# Nanobody design against a Cellulosilyticaceae DUF4365 protein

A lone tryptophan sits on a β-strand, among other aromatic residues and lysines, at the site targeted here on the DUF4365 domain-containing protein from Cellulosilyticaceae. The binder is a nanobody. All structures and binding effects below come from computation and have not been tested experimentally.

Target sequence: MSYNFEEDLKKAEVSEVKFYEKAKTYSKYIVQDVRHEKVYQEIDVDFVMIKKETGEKINIEIKSDDGIAKYGNILLEEISNRYIDSDGWWRKTKADWLLFYMPQKGYYYKIKVKDIKDYLLIGQYQTKNVFNSICKLFNIDKFCKWKGIEKDSLIFM

Starting nanobody: QVQLVESGGRLVQTGGSLRLSCAASGDTSSIDEMGWFRQAPGKEREFVAAIDLEEGSLYYADSVAGRFTISRDNAKNTVALQMNSLKPEDTAIYYCAATDFDFDESNEIYWGQGTQVTVSS

The two are predicted to dock like this:
Amino acid sequence: MSYNFEEDLKKAEVSEVKFYEKAKTYSKYIVQDVRHEKVYQEIDVDFVMIKKETGEKINIEIKSDDGIAKYGNILLEEISNRYIDSDGWWRKTKADWLLFYMPQKGYYYKIKVKDIKDYLLIGQYQTKNVFNSICKLFNIDKFCKWKGIEKDSLIFM
Amino acid sequence: QVQLVESGGRLVQTGGSLRLSCAASGDTSSIDEMGWFRQAPGKEREFVAAIDLEEGSLYYADSVAGRFTISRDNAKNTVALQMNSLKPEDTAIYYCAATDFDFDESNEIYWGQGTQVTVSS
């Protein structure tokens, strides 16, 4: 893996900007950019979608990961630094939906956090050390098979 | 129930142009966005272009930006992809897609049958 913090930051910014600019065009929702609000940073939420019809708030977190397109694996950070036992984004997130941007494909996989949590309960994941982090990792094709869906149904353009 | 039918795929020379068309029929009232994806042999499907049917915003993959133009005709429920300055790497089956923009549930996405575009050197 070619690891570069500045390159990873650029990819994250691109995927978040693409989502925000797109989401602003849909009249069904009010989109709030909360990426720079401390309260939302602490719960790892990038955007709040407010459904105009109902007032319902829906929390969105965007991730960009080259490994999904290459290996088909979703990486969930449980512990960000195992030497000081700091929480990873997966433990902190209050997102309802995760959008996993694949730069090579030009689209996201949109996955409900509850469905990921249900999938993890059946033990179909690996635990891995990634640098100082501890992560859960699962395969998207196996997730889709378990859920009874086609992988292409996760596409968010 | 939405049906999408693509047309216009054919063999063209490098540097040439081609226009694809996608006609939507059925219950199209819930569709918020239409677009084009492509799939080359042995590769997974990749995004090409999309248009927001409400406000008309246009989205393009980096690999086709400046060369391809997506457009629509609301009266005919048709979207088109004008492809200019074609390259051999544009060779693929091109699929039309239609989807809603929804965060209550998983999105509904509809696919056409695909139309083959072949760009010869």

Numbering is sequential along each chain and follows no antibody scheme. Each candidate makes substitutions in the incumbent, the best nanobody so far, and is compared with it.

## 1. E54S + F101V + D102S

In the binder's CDR2, Glu54 hydrogen-bonds to target Ser27. In CDR3, Phe101 packs against target Ala23, Tyr26, Tyr29, Met49 and Phe156, and Asp102 hydrogen-bonds to Tyr29 and, through backbone, Lys110.

With these substitutions, the modeled complex appears more stable, and the candidate becomes the incumbent. Ser54 bonds to the backbone of target Thr25, Val101 retains Tyr26 and Phe156, and Ser102 keeps the Lys110 bond. Binder Asp32 trades its salt bridge with target Lys28 for hydrogen bonds to Ser27. Smaller side chains may let the loops settle better, though no single substitution can be credited.

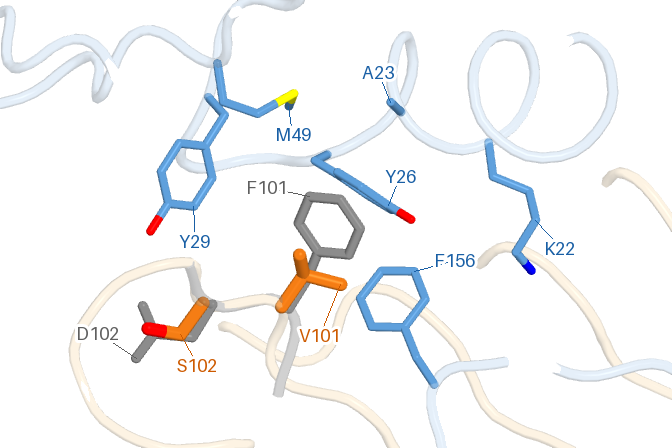
F101V and D102S near target Tyr26, Tyr29, Met49 and Phe156, with old side chains gray, new ones orange and target residues blue. Here and below, any dashes link polar atoms that lie close in one sampled model; the text counts only contacts that most of the models share.

## 2. D100E + V101Q + S102V

In CDR3, Asp100 forms a salt bridge with target Lys28, Val101 rests on Tyr26 and Phe156, and Ser102 has its backbone bond to Lys110.

After these changes, the binder is predicted to bind far more loosely. The new residues keep those contacts, but binder Asp32 loses target Tyr26 and Ser27. Glutamine's polar amide may suit the aromatic patch poorly.

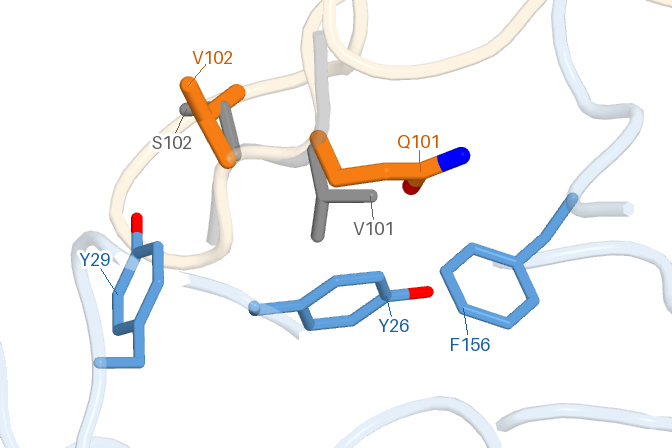
V101Q and S102V beside target Tyr26, Tyr29 and Phe156.

## 3. D104L + N107E + I109N

Further along CDR3, Asp104 pairs with target Lys51 near the like-charged Glu56, Asn107 grazes Ser153, and Ile109 packs on Ile155.

The computed verdict is strongly unfavorable. No reliable binding arrangement emerges, so new contacts cannot be read. Giving up a salt bridge and a hydrophobic contact together is a possible cause.

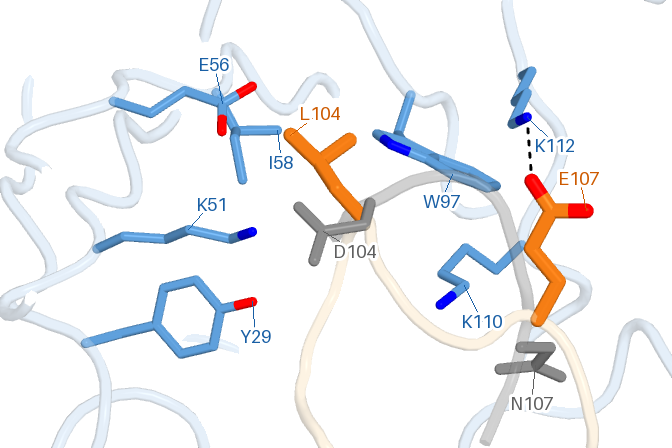
D104L and N107E with target Lys51, Glu56, Trp97 and Lys110.

## 4. D32T + D52E + S106N

Asp32 in CDR1 packs on target Tyr26 and hydrogen-bonds to Ser27. Asp52 in CDR2 packs on and bonds to Thr25, while Ser106 in CDR3 brushes Lys110.

This set weakens predicted binding. Thr32 only skims target Tyr26, Glu52 touches Thr25 without the hydrogen bond, and Asn106 makes only faint contacts. Binder Phe103 also stops packing on target Trp97. The reduced grip on Tyr26 and Ser27 may contribute.

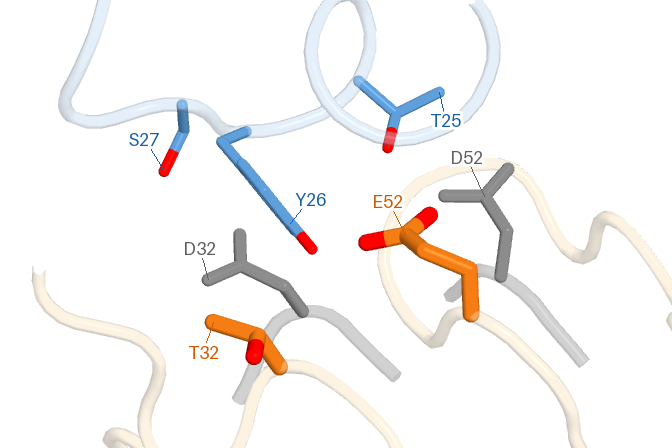
D32T and D52E beside target Thr25, Tyr26 and Ser27.

## 5. D52A + E55D + T99G

Asp52 and Glu55 in CDR2 both lie against target Thr25, with Asp52 hydrogen-bonded to it. Thr99 in CDR3 lightly touches Met157.

The modeled complex appears more stable with this trio, which makes the new incumbent. Ala52 still packs on target Thr25, Asp55 merely grazes it, and Gly99 remains near Met157. No new contact explains the gain, although removing a charge from a packed position could lower the cost of shedding water.

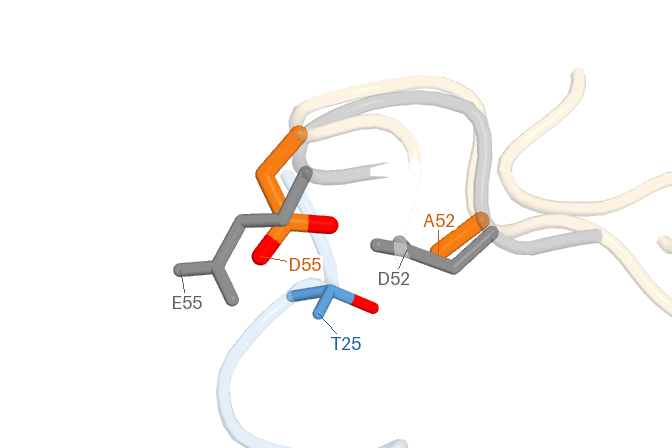
D52A and E55D next to target Thr25.

## 6. D32Y + A50I + E105F

Binder Asp32 holds target Tyr26 and Ser27, Ala50 in CDR2 grazes Met157, and Glu105 in CDR3 makes a backbone hydrogen bond with Lys110.

After these substitutions, the binder is expected to bind much more loosely, and it finds no dependable placement. Every replacement is bulkier, so crowding is plausible.

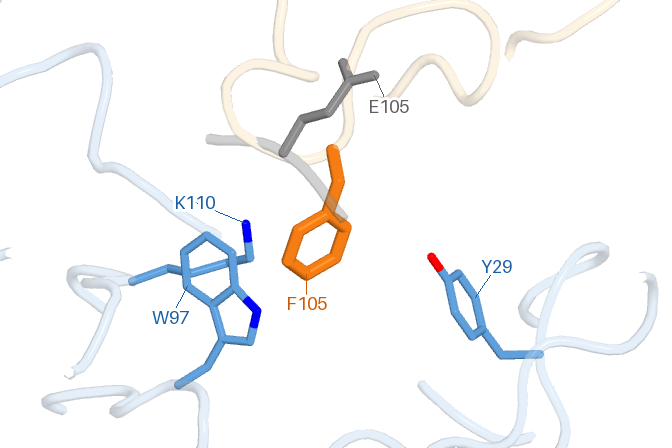
E105F, laid onto the earlier design's pose, with target Tyr29, Trp97 and Lys110.

## 7. A98W + V101Q + N107D

In CDR3, Ala98 brushes target Met157, Val101 packs on Tyr26 and Phe156 with a backbone bond to Lys28, and Asn107 rests on Ser153.

The predicted verdict is heavily unfavorable. Trp98 finds no lasting partner, Gln101 keeps only target Tyr26, and Asp107 hardly reaches Ser153. As in the earlier glutamine candidate, binder Asp32 loses its hold, hinting that position 101 influences how CDR1 sits.

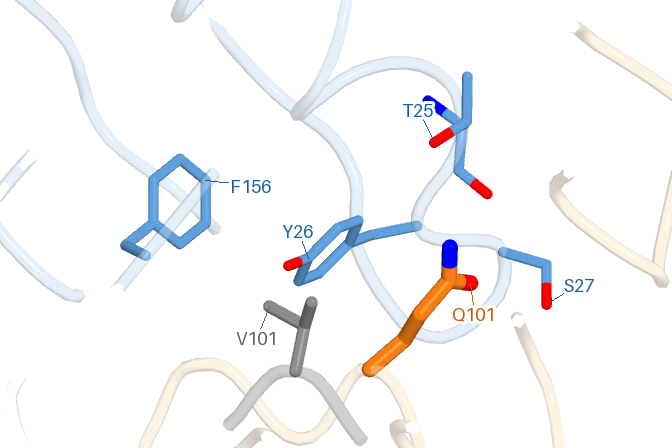
V101Q among target Thr25, Tyr26, Ser27 and Phe156.

## 8. V101T + D104S + E105L

Binder Val101 lies on target Tyr26 and Phe156, Asp104 pairs with Lys51, and Glu105 bonds through backbone to Lys110.

The combination sharply weakens computed binding, leaving no trustworthy docked structure. Threonine is shaped like valine but brings a hydroxyl to a nonpolar contact. Losing two acids near target lysines could matter as much.

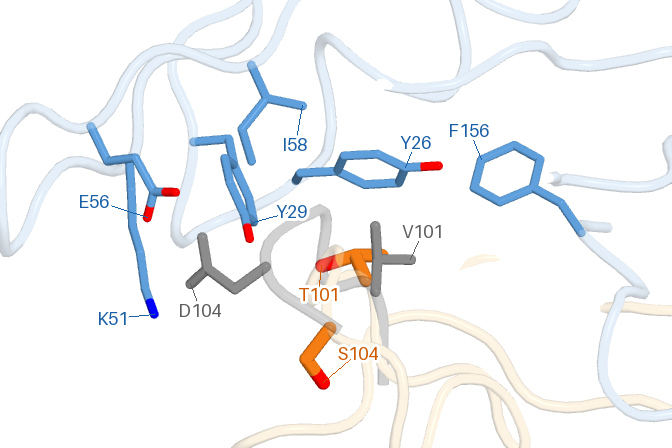
D104S and V101T with target Tyr26, Lys51, Glu56 and Phe156.

## 9. V101L + F103W + D104S

Binder Phe103 fills a pocket of target Phe19, Tyr26, Tyr29, Met49, Ile58, Ile60, Trp97, Lys110 and Phe156, with backbone hydrogen bonds to Tyr29 and Trp97. Nearby, Val101 covers Tyr26 and Phe156, and Asp104 pairs with Lys51.

Carrying these substitutions, the modeled complex appears far less stable. Trp103 reaches target Leu99 but loses Met49, Leu101 keeps valine's packing partners, and Ser104 has no consistent contact. Binder Asp32 slips off target Tyr26, suggesting that the larger side chains disturb the fit.

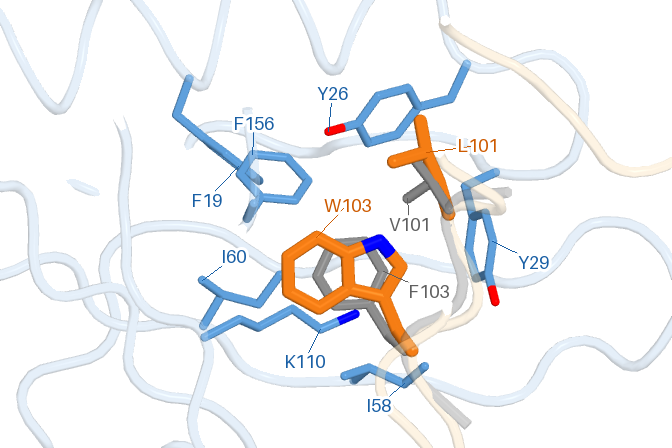
F103W and V101L with target Phe19, Tyr26, Ile58, Ile60 and Phe156.

## 10. D32N + F103P + S106I

Binder Asp32 bonds to target Ser27 and packs on Tyr26, Phe103 occupies the pocket, and Ser106 skims Trp97 and Lys110.

The resulting binder is predicted to bind far more loosely. Ile106 packs on target Trp97, but Asn32 only grazes Tyr26. Pro103 reaches just part of the pocket and loses the backbone bonds. Proline's small ring and missing amide hydrogen probably both count against it.

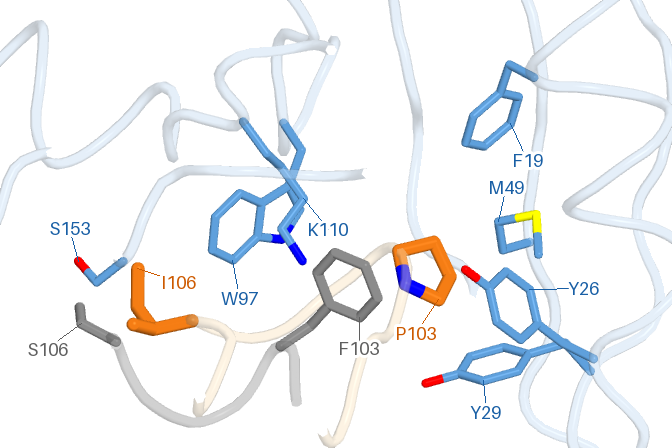
F103P and S106I, with the old binder laid onto the new pose, near target Phe19, Tyr29, Met49 and Trp97.

## 11. V101F + F103W + D104S

Binder Val101 touches target Tyr26 and Phe156, Phe103 sits in the pocket, and Asp104 bridges to Lys51.

The modeled verdict is very unfavorable. Phe101 adds target Met157 and Trp103 adds Leu99, but the Lys51 bridge goes, as do the bonds from binder Asp32 to target Ser27. Extra hydrophobic contact apparently fails to compensate.

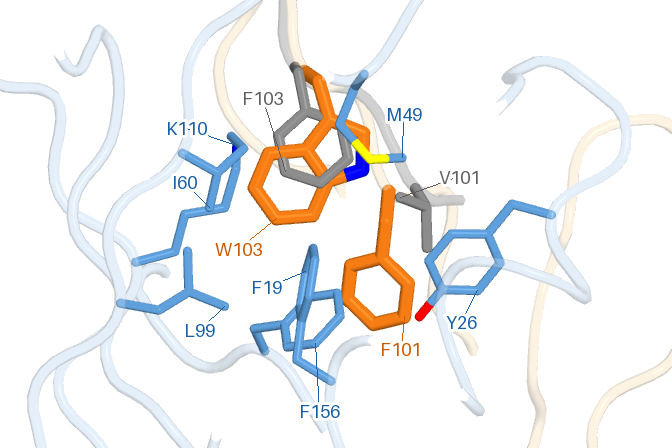
F103W and V101F with target Phe19, Tyr26, Met49, Leu99 and Phe156.

## 12. D32R + G35T + A52K

In CDR1, Asp32 engages target Tyr26 and Ser27, and Gly35 lies close to Met157. Ala52 in CDR2 packs on Thr25.

These changes greatly weaken predicted binding, and no credible binding mode is found. Long cationic side chains may be repelled by target Lys22 and Lys28, or may simply not fit.

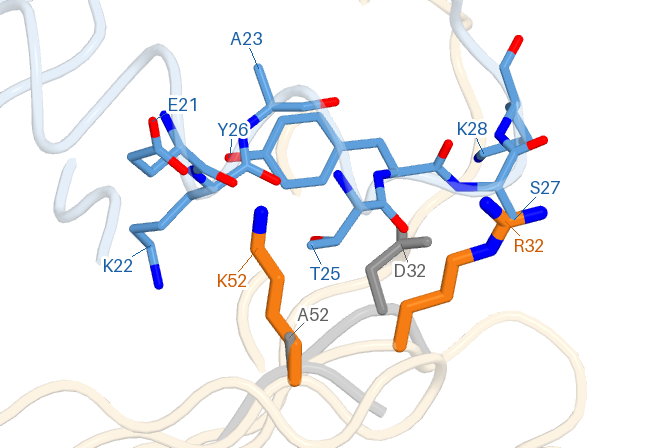
D32R and A52K, laid onto the earlier design's pose, near target Lys22, Thr25, Tyr26 and Lys28.

## 13. D104T + S106D + I109L

In CDR3, Asp104 pairs with target Lys51 near Glu56, Ser106 brushes Trp97 and Lys110, and Ile109 packs on Ser153, Ile155 and Met157.

With this set, the modeled complex appears about as stable as the incumbent's, and the incumbent stays. Thr104 packs on target Ile58, Asp106 pairs with Lys147 while approaching the like-charged Asp115, and Leu109 keeps only Ile155. Binder Asp32 switches from target Ser27 to Lys28. The Lys51 and Ser27 contacts thus seem dispensable when others replace them.

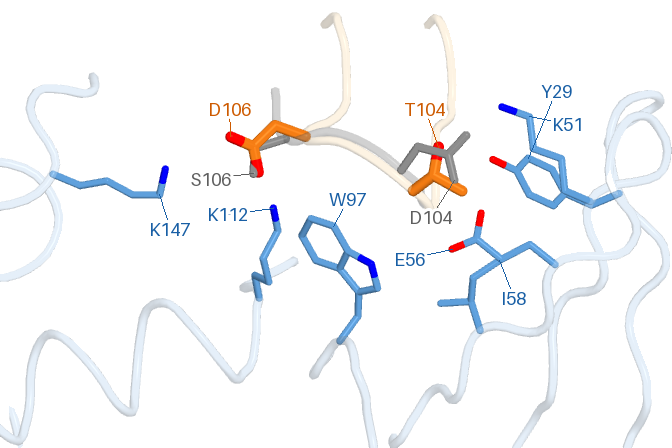
D104T and S106D with target Lys51, Glu56, Ile58 and Lys147.

## 14. G35D + Y59K + V101I

Gly35 in CDR1 grazes target Met157, Tyr59 in CDR2 packs on Lys22, and Val101 in CDR3 meets Tyr26, Phe156 and Lys28.

After these substitutions, the binder is expected to bind much more loosely. Asp35 gains nothing, Ile101 keeps the packing without the Lys28 bond, and Lys59 trades its packing for likely repulsion from target Lys18. Binder framework residue Phe47 also loses target Lys105 and Gly106.

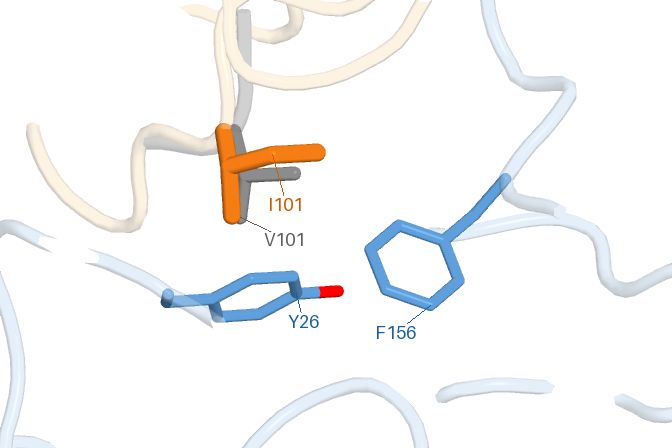
V101I against target Tyr26 and Phe156.

## 15. G99M + F103Y + S106R

In CDR3, Gly99 lightly touches target Met157, Phe103 fills the pocket, and Ser106 skims Trp97 and Lys110.

The computed verdict is roughly neutral, so the incumbent is retained. Met99 packs on target Phe156 and Met157, while Arg106 makes only glancing contacts. Tyr103 keeps the backbone bonds but loses target Phe19, Tyr26 and Phe156. The pocket seems to tolerate tyrosine here, perhaps with methionine making up the lost packing.

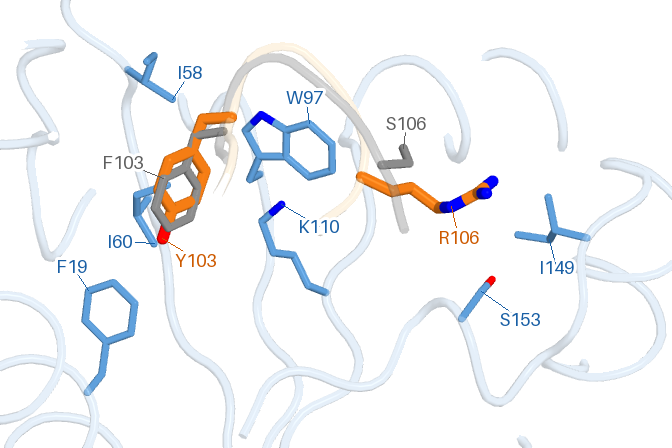
F103Y and S106R with target Phe19, Ile58, Trp97, Lys110 and Ser153.

## 16. F103Y + D104S + E105I

Binder Phe103 sits in the pocket, followed by Asp104 on target Lys51 and Glu105 with its backbone bond to Lys110.

This trio severely weakens predicted binding, and the nanobody cannot be placed with confidence. Since tyrosine is tolerated in candidate 15, suspicion falls on removing both acids, though tyrosine may depend on its companions.

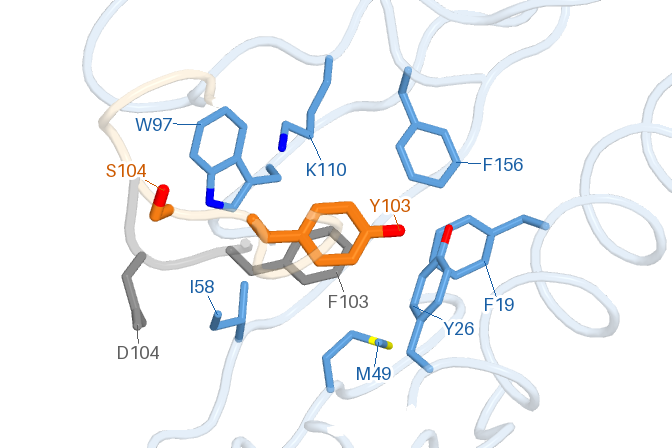
F103Y and D104S with target Phe19, Met49, Ile58, Trp97 and Lys110.

## 17. D100E + D104S + I109D

Binder Asp100 and Asp104 pair with target Lys28 and Lys51 respectively, and Ile109 covers Ser153, Ile155 and Met157.

Carrying these changes, the modeled complex appears much less stable. Glu100 keeps its bridge, but Ser104 makes only faint contacts and Asp109 scarcely reaches target Ile155, a poor partner for a carboxylate. Binder Asp32 also releases target Tyr26 and Ser27. These uncompensated losses probably add up.

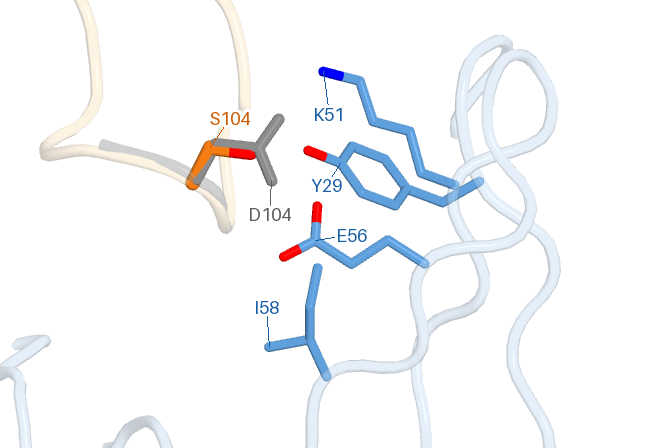
D104S near target Tyr29, Lys51, Glu56 and Ile58.

## 18. E33Y + F103H + S106T

Glu33 in CDR1 pairs with target Lys22 and packs on Met157. In CDR3, Phe103 occupies the pocket and Ser106 brushes Trp97 and Lys110.

The modified binder is predicted to bind far more loosely, and it shifts on the target. Tyr33 packs on target Ile155 and Met157, binder Asp32 takes over Lys22, and Thr106 grazes Lys112. His103 keeps the backbone bonds but packs less extensively, suggesting that a small polar ring anchors poorly.

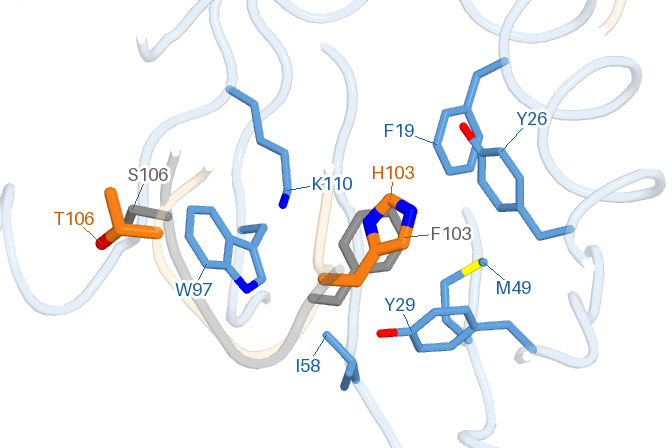
F103H and S106T with target Phe19, Tyr29, Met49, Ile58 and Trp97.

## What the target wants

The best design is candidate 5, carrying D52A + E54S + E55D + T99G + F101V + D102S. Its interface is modeled with confidence, and its predicted binding is far better than the starting nanobody's.

Final nanobody: QVQLVESGGRLVQTGGSLRLSCAASGDTSSIDEMGWFRQAPGKEREFVAAIALSDGSLYYADSVAGRFTISRDNAKNTVALQMNSLKPEDTAIYYCAAGDVSFDESNEIYWGQGTQVTVSS

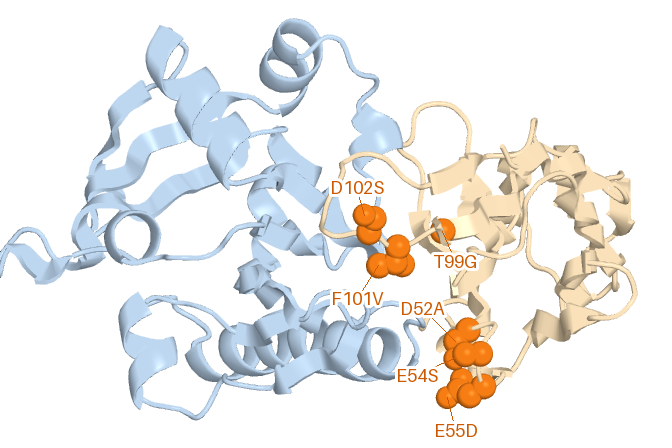
The whole final complex, target pale blue and binder pale orange, with side chains that differ from the start as orange spheres.

Because substitutions come in groups, preferences at single positions are inferences. The predictions favor a CDR3 anchored by phenylalanine at 103, in the pocket around target Tyr29 and Trp97, with tyrosine sometimes tolerated. Beside it they favor compact, nonpolar valine at 101 and hydrophobic packing from 109 onto target Ile155. In CDR2, small residues at 52 and 54 suit target Thr25, and Tyr59 rests on Lys22.

The models also favor acids facing the target's lysines: Glu33 with Lys22, Asp100 with Lys28, and Asp104 with Lys51, although threonine can serve at 104 in the right company. Aspartate is preferred at 32, against target Tyr26 and Ser27. Framework residues Phe37, Glu44, Arg45, Phe47 and Trp111, never varied, hold the region around target Lys105, Tyr107, Asp152 and Ile155.

The predictions argue against tryptophan, histidine or proline at 103, larger or polar residues at 101, serine at 104, polar residues at 109, and added positive charge in CDR1 or CDR2.